Designing a minibinder against a 6-phosphogluconate dehydrogenase NADP-binding domain

The target is a 6-phosphogluconate dehydrogenase NADP-binding domain-containing protein from Gammaproteobacteria.

Target sequence: MKIGFVGLGNRGNAIAVNLLRAGHRLVINDLAREMQSNLEIQGAKWCDDLRLLAQGCEAVFTALPGPAEVEQVMLGDSGVFAGMAPGTSYIDLSTSSAKVAAVLAAAGAERGVRVVHAAMIGGVGNAREASLKLEVQGAAADLEACRPLLEQIAGEIVHLGPFA

Starting binder: SKEKIKALKKKLGEKYQKVYDLVHSEEEVEEAEFLAALKDAKDAADELVDELLAAGLDEEADDVEWKHDQFEAGAKILWAKRQ

Folding the sequences together gives this model.
């Protein structure tokens, strides 16, 4: 499928490699705008415009340092949500807060976009080996829709329940 | 230094671009040219790794090494498909 991936630090880059190896097409971005040659040689396409990045994606991941960065990337007329179609999925792997998670869930719901927050437990080695533990918040139906993708990047998935 | 690390990152990027261009070229490319470009990229990655380690940035050095290995593997796959 076509997947957007925003946030390419050490764990984010490794997760993107796993998704490329699973046969997905990736459109990528990172706020630092650092070179991602290991992804590009495998067919990933860089996109500076986050709204454009999201267009045509069946799913978009974020793996950013924290909730402020997630808000910056996802919200507003130039953000990722503005480019996402109804029936697609947003998966946040970033460190989050209850406040930001609720804002993102509401924004996704307005657009018919499934939203899950999947907190990553594990280091860069676990990301490289697809052996992360994911602690997931979101509606059970949204988790089940995302589960095939999450299983490609994690060794264990635990549903913590809906957003607070 | 941060300035030297920045320059080495730029150098590495240029070496990766050369490899990328060779494997995607519609023109005939000699294997010796491809292997030389790969060696230049490896040398640039090693230089960056050495500077990062000297700066105490061990995790970033490990990241550069891992990403280089992924890049080289991908480039060799595309090269083999040209044959």
């Amino acid at each position: 499928m076509k997947i957007g991936f925003v946030g390419l630090g050490n764990r984010g880059n490794a997760i993107a490699v796993n998704l490329l190896r699973a046969g997905h097409r990736l459109v990528i971005n990172d706020l630092a705008r650092e070179m991602q040659s290991n992804l590009e040689i495998q067919g990933a396409k860089w996109c500076d415009d986050l709204r454009l990045l999201a267009q045509g994606c069946e799913a978009v991941f974020t793996a950013l340092p924290g909730p402020a960065e997630v808000e910056q990337v996802m919200l507003g007329d130039s953000g990722v949500f503005a480019g996402m179609a109804p029936g697609t999925s947003y998966i946040d792997l970033s460190t989050s807060s209850a406040k930001v998670a609720a804002v993102l869930a509401a924004a996704g719901a307005e657009r018919g976009v499934r939203v899950v927050h999947a907190a990553m437990i594990g280091g860069v080695g676990n990301a490289r080996e697809a052996s992360l533990k994911l602690e997931v918040q979101g509606a059970a139906a949204d988790l089940e829709a995302c589960r095939p993708l999450l299983e490609q990047i994690a060794g264990e998935i635990v549903h913590l329940g809906p957003f607070a | 230094s941060k300035e030297k690390i920045k320059a080495l990152k730029k150098k590495l990027g240029e070496k990766y671009q050369k490899v990328y261009d060779l494997v995607h070229s519609e023109e005939e490319v000699e294997e010796a040219e491809f292997l030389a470009a790969l060696k230049d990229a490896k040398d640039a990655a090693d230089e960056l790794v050495d500077e990062l380690l000297a700066a105490g940035l061990d995790e970033e050095a490990d990241d550069v090494e891992w990403k280089h290995d992924q890049f080289e593997a991908g480039a060799k796959i595309l090269w083999a498909k040209r044959q």

All structures and outcomes here are computed predictions, not laboratory measurements.

The first variant, Asp62Tyr, replaces a residue on the binder's third helix that forms a salt bridge with target Arg128. Following this change, the complex shows greatly impaired predicted binding. Tyrosine only grazes Arg128, and losing the charge pairing is the likely cost.

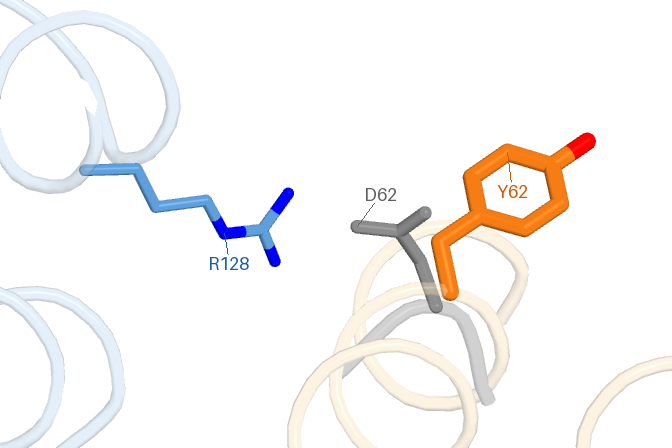
Asp62Tyr beside target Arg128, with the old side chain gray, the new one orange and target residues blue. Only one of the repeated predictions is pictured each time, with dashes for its possible hydrogen bonds; the text follows the consensus of the predictions, so the two can differ.

Binder Trp66, one turn along, rests against target Ala14, Val17 and Arg128. Once Trp66Gln is introduced, the modelled interaction weakens sharply. Glutamine keeps only Arg128, and binder Gln70 shifts its hydrogen bond from target Arg21 to Asn38. The broad indole probably covers a nonpolar patch that glutamine cannot.

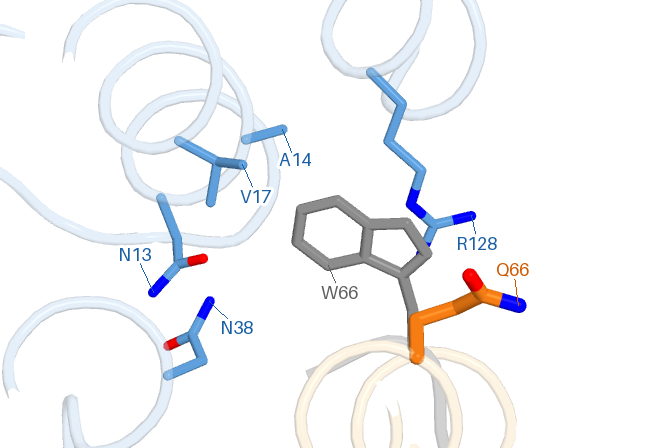
Trp66Gln with target Asn13, Ala14, Val17, Asn38 and Arg128.

Phe71Leu alters the third-helix residue lying against target Ser37, Asn38 and Ile41. Under this change, the interface is predicted to become much weaker. Leucine touches the same residues, and binder Val23 now reaches Ile41, so the contacts alone do not explain the drop.

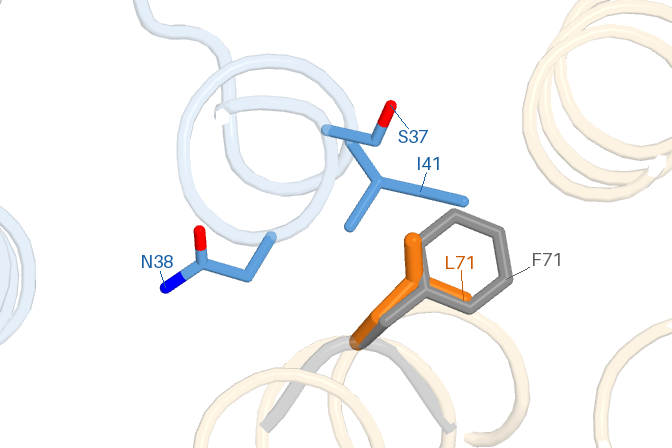
Phe71Leu with target Ser37, Asn38 and Ile41.

Gln70Asn shortens the binder side chain that hydrogen-bonds to target Arg21. Relative to the incumbent, still the starting design, predicted binding improves, and the change is kept. Asparagine gives up Arg21, settles against target Val17 and Asn38, and hydrogen-bonds to Asn38 and Gln42. The shorter amide seems to fit neatly between these two target helices.

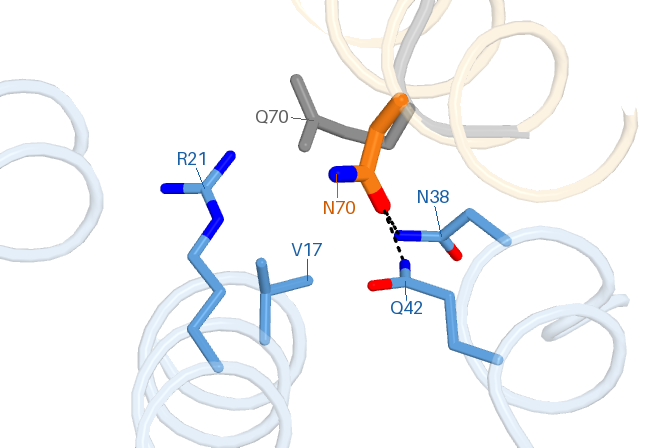
Gln70Asn with target Val17, Arg21, Asn38 and Gln42.

Ala75Leu enlarges a third-helix residue that touches target Ile41. Predicted affinity, with the new incumbent as reference, decreases. Leucine finds no partner beyond Ile41, and its bulk may crowd a spot that a methyl group already fills.

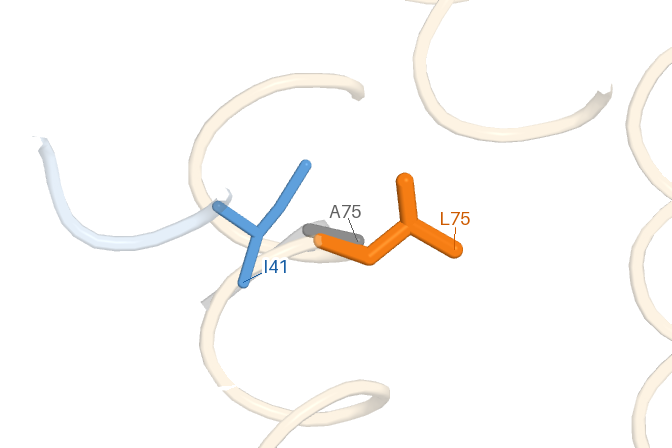
Ala75Leu beside target Ile41.

The next variant combines Tyr16Phe, Asp63Tyr and Trp66Val. In the incumbent, Tyr16 on the first helix touches target Met35 and Ser37, Asp63 touches Asn10 and pairs with Arg128, and Trp66 covers Ala14, Val17 and Arg128. Following these changes, predicted binding is severely impaired.

Phe16 keeps only Ser37 and Val66 only Arg128, while Tyr63 meets target Asn10 and Asn13 and hydrogen-bonds to the Gly9 backbone. Binder Lys67 gains a bond to the Met35 backbone, but neither position 62 nor 63 still forms a salt bridge with Arg128. Blame cannot be apportioned, though the result echoes the earlier loss of Trp66.

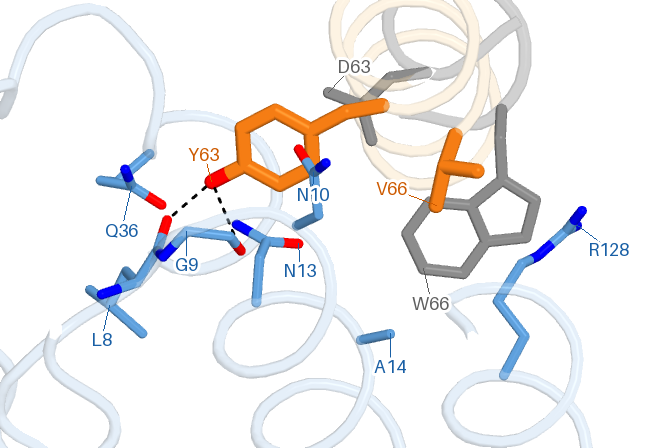
Asp63Tyr and Trp66Val with target Gly9, Asn10, Asn13, Ala14 and Arg128.

Phe71Thr puts a small polar residue where the binder's ring meets target Ser37, Asn38 and Ile41. Once it is introduced, the computed interaction weakens greatly. Threonine hydrogen-bonds to Ser37 and the Asn38 backbone but leaves Ile41. Binder His24 picks up Ile41, while Ala75 loses it, Lys67 loses Asn38 and Asn70 loses its bond to Gln42. The new bonds apparently cannot repay this disruption.

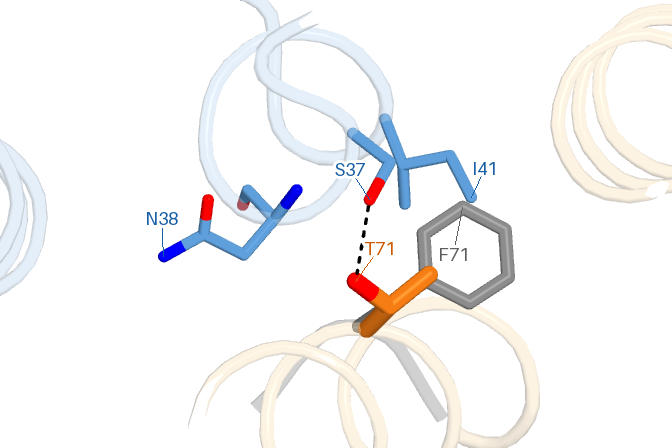
Phe71Thr with target Ser37, Asn38 and Ile41.

Asn70His replaces the binder amide that touches target Val17 and bonds to Asn38 and Gln42. Under this change, the modelled interface becomes far weaker. Histidine bonds only to target Arg21, as glutamine did, which suggests that Arg21 is the less rewarding partner.

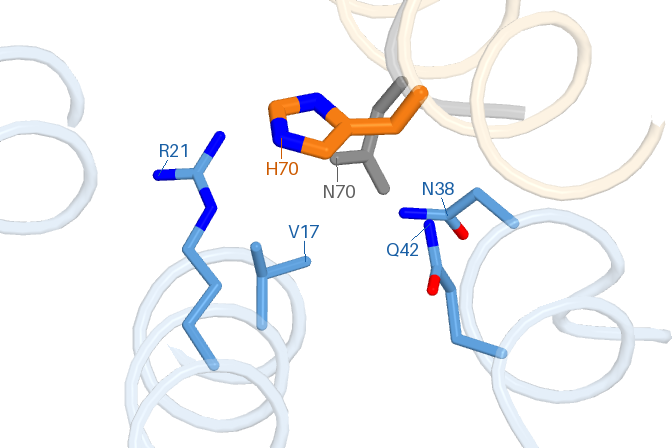
Asn70His with target Val17, Arg21, Asn38 and Gln42.

Tyr20Leu, Lys67Leu and Phe71Leu come together. Binder Tyr20 touches target Ile41, Lys67 lies along Asn13 and Asn38, and Phe71 meets Ser37, Asn38 and Ile41. Relative to the incumbent, predicted binding deteriorates badly. The binder cannot be placed reliably, so there are no contacts to interpret. Phe71Leu was costly alone, and the other changes cannot be judged separately.

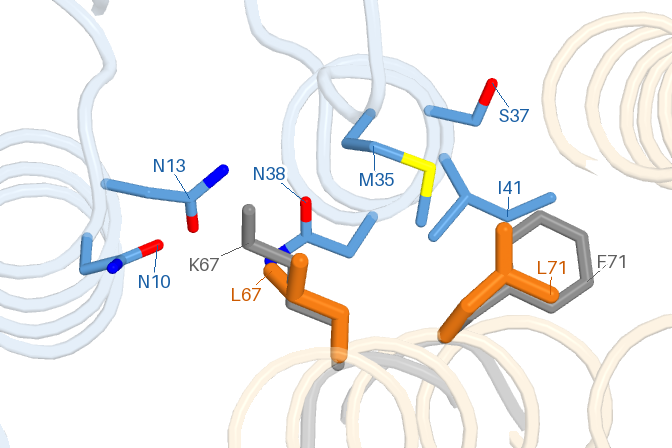
Phe71Leu and Lys67Leu with target Asn13, Ser37, Asn38 and Ile41.

Asn70Arg puts a long, charged side chain at the binder position facing target Val17, Asn38 and Gln42. Predicted affinity decreases. Arginine merely brushes Asn38, Ile41 and Gln42, and is probably too long to reproduce asparagine's close hydrogen bonds.

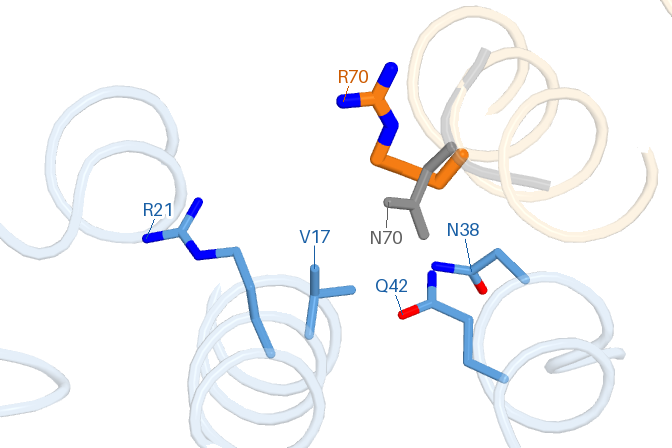
Asn70Arg with target Val17, Arg21, Asn38 and Gln42.

Leu12Phe changes a first-helix residue that touches target Met35. Following it, the complex shows impaired predicted binding. Phenylalanine keeps Met35, binder Lys9 joins it there, and binder Asp63 loses its salt bridge to Arg128. These small shifts offer no clear explanation.

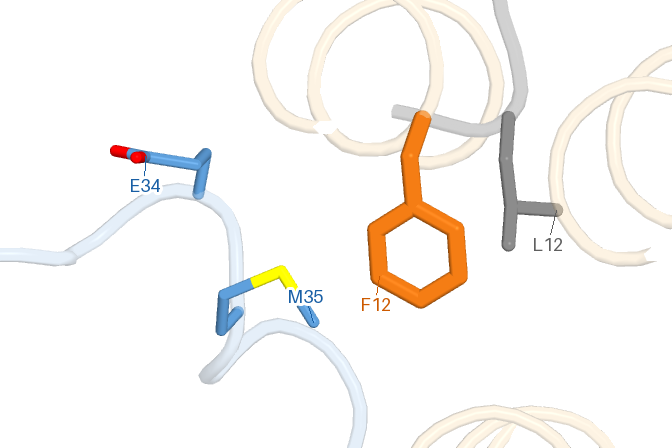
Leu12Phe with target Glu34 and Met35.

Lys67Arg keeps the charge of the third-helix residue lying along target Asn13 and Asn38. Once it is introduced, the modelled interaction strengthens, and this variant becomes the incumbent. Arginine retains those contacts, adds Met35, and hydrogen-bonds to target Gln36 and the backbones of Leu8, Gly9 and Met35. Its guanidinium can donate to several carbonyls at once, which likely explains the gain. Binder Lys9 again reaches Met35 and Asp63 again loses Arg128, so that bridge appears dispensable.

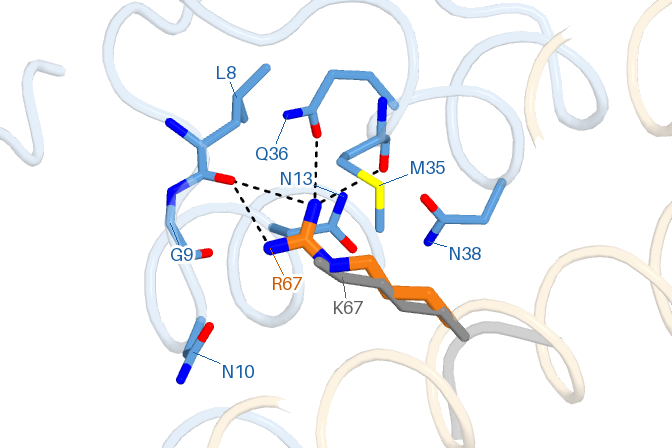
Lys67Arg with target Leu8, Gly9, Asn13, Met35, Gln36 and Asn38.

Tyr20Met, Glu60Asp and Leu78Met arrive together. Binder Tyr20 and Leu78 both touch target Ile41, while Glu60 has no consistent partner. Under these changes, the interface is predicted to become stronger, and all three are carried forward. Met20 spans target Glu40 and Ile41, Met78 keeps Ile41, and Asp60 just grazes Asn10. Flexible methionines may mould well around Ile41, but no single change can take the credit.

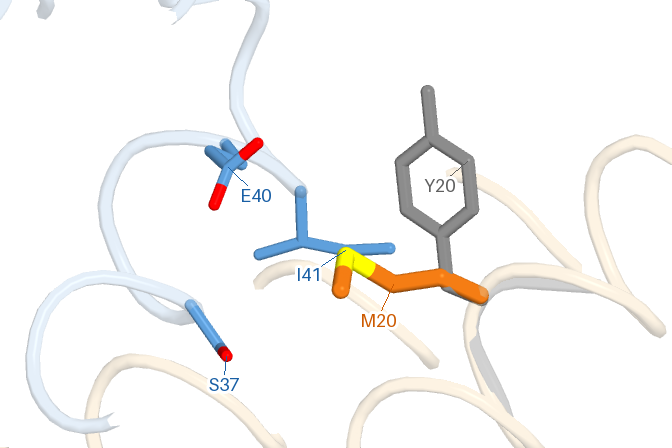
Tyr20Met with target Ser37, Glu40 and Ile41.

Trp66Asp places an acid where the binder's indole covers target Ala14, Val17 and Arg128. Relative to the incumbent, computed binding deteriorates steeply. Asp66 forms a salt bridge with Arg128, but binder Asp62 loses its own, and position 66 abandons Ala14 and Val17. Despite added contacts from binder Leu12 to Met35 and Arg67 to Asn38, the design seems to have given up nonpolar cover merely to relocate a charge pair.

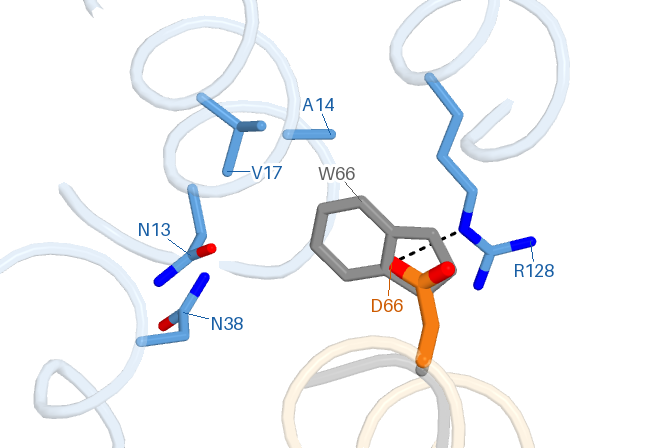
Trp66Asp with target Ala14, Val17 and Arg128.

Phe71Met offers target Ser37, Asn38 and Ile41 a flexible chain in place of the binder's ring. Predicted affinity decreases. Methionine keeps these partners, although binder Asn70 slips off Val17. As with leucine, touching the same residues may not reproduce the fit of a flat ring.

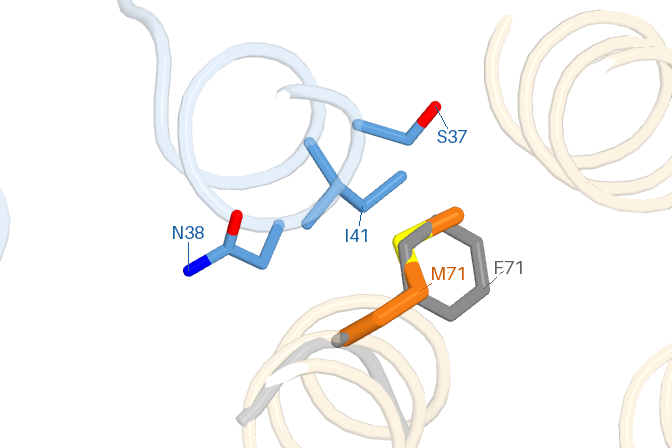
Phe71Met with target Ser37, Asn38 and Ile41.

Arg67Lys reverts the binder residue that bonds to target Gln36 and the Leu8, Gly9 and Met35 backbones. Following the reversion, predicted binding is impaired. Lysine simply lies along Asn13 and Asn38, and binder Lys9 leaves Met35. Since the charge is unchanged, arginine's advantage probably lies in its hydrogen bonding.

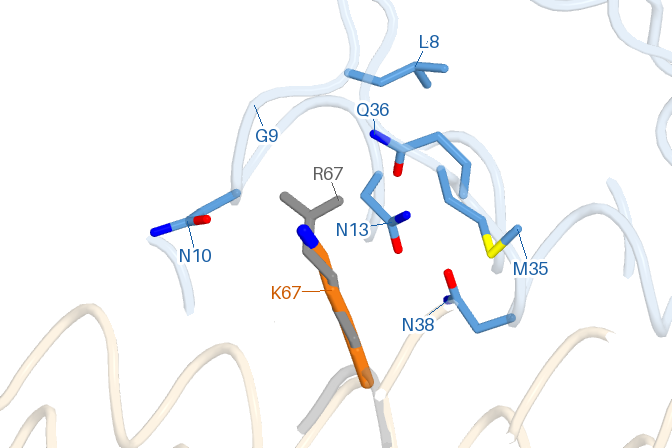
Arg67Lys with target Leu8, Gly9, Asn13, Met35, Gln36 and Asn38.

Trp66Tyr, Arg67Glu and Asn70Gln alter the binder's cover over target Ala14, Val17 and Arg128, its bonds around Gly9 and Gln36, and its bonds to Asn38 and Gln42. Once they are introduced, the modelled interaction weakens drastically. Tyr66 misses Val17, Glu67 touches Asn13 and Asn38 without hydrogen bonding, and Gln70 returns to Arg21. Binder Met78 leaves Ile41, while Asp63 gains bonds to Asn10 and Arg128. Each change plausibly contributes, but their shares are unknown.

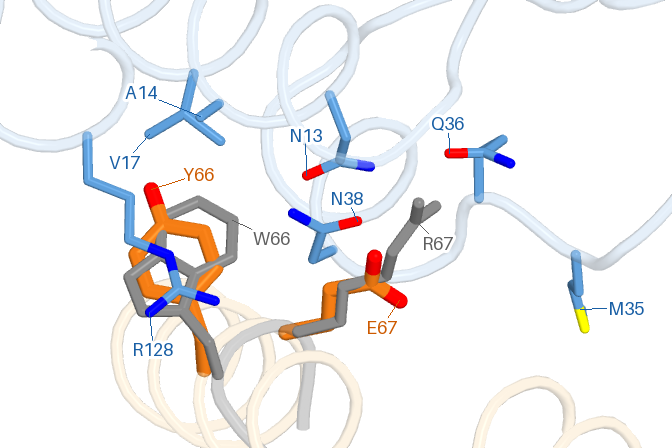
Arg67Glu and Trp66Tyr with target Asn13, Ala14, Val17, Gln36, Asn38 and Arg128.

Phe71Ala removes the binder's ring from target Ser37, Asn38 and Ile41. Under this change, the computed interface becomes weaker. Alanine keeps only Asn38, and binder Ala75 and Met78 both lose Ile41, so the ring may help seat this end of the helix. Leucine and threonine cost more, albeit in earlier backgrounds, so size alone cannot explain this position.

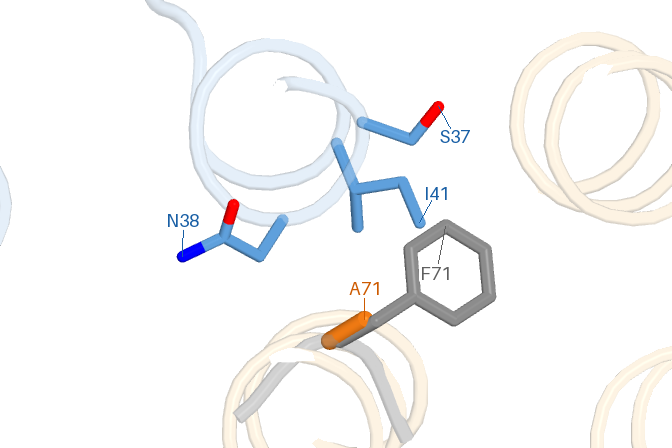
Phe71Ala with target Ser37, Asn38 and Ile41.

The best design overall carries Tyr20Met, Glu60Asp, Lys67Arg, Gln70Asn and Leu78Met. Its interface is modelled with confidence, and it is predicted to bind far better than the starting design.

Final binder: SKEKIKALKKKLGEKYQKVMDLVHSEEEVEEAEFLAALKDAKDAADELVDELLAAGLDEDADDVEWRHDNFEAGAKIMWAKRQ

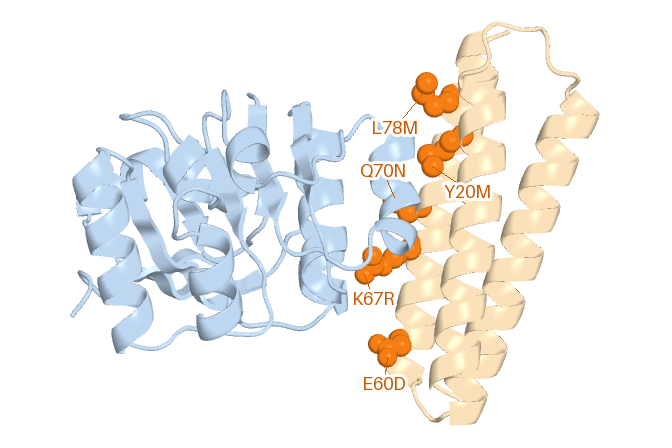
The final complex, with the target pale blue, the binder pale orange and side chains that differ from the start as orange spheres.

The predictions favor an interface carried mainly by the binder's third helix. They call for an acid at 62 facing target Arg128, tryptophan at 66 over Ala14 and Val17, and arginine at 67 donating to Gln36 and the Leu8, Gly9 and Met35 backbones. Position 70 wants a short amide reaching target Asn38 and Gln42, and 71 wants phenylalanine against Ser37, Asn38 and Ile41. Around Ile41, they favor a small residue at 75 and accommodate methionines at 20 and 78, which were tested only together and with Asp60.

They disfavor extra bulk at binder positions 12 and 75, longer side chains at 70, lysine in place of Arg67, and trading the rings at 66 or 71 for smaller residues, even ones that bring a new hydrogen bond or salt bridge.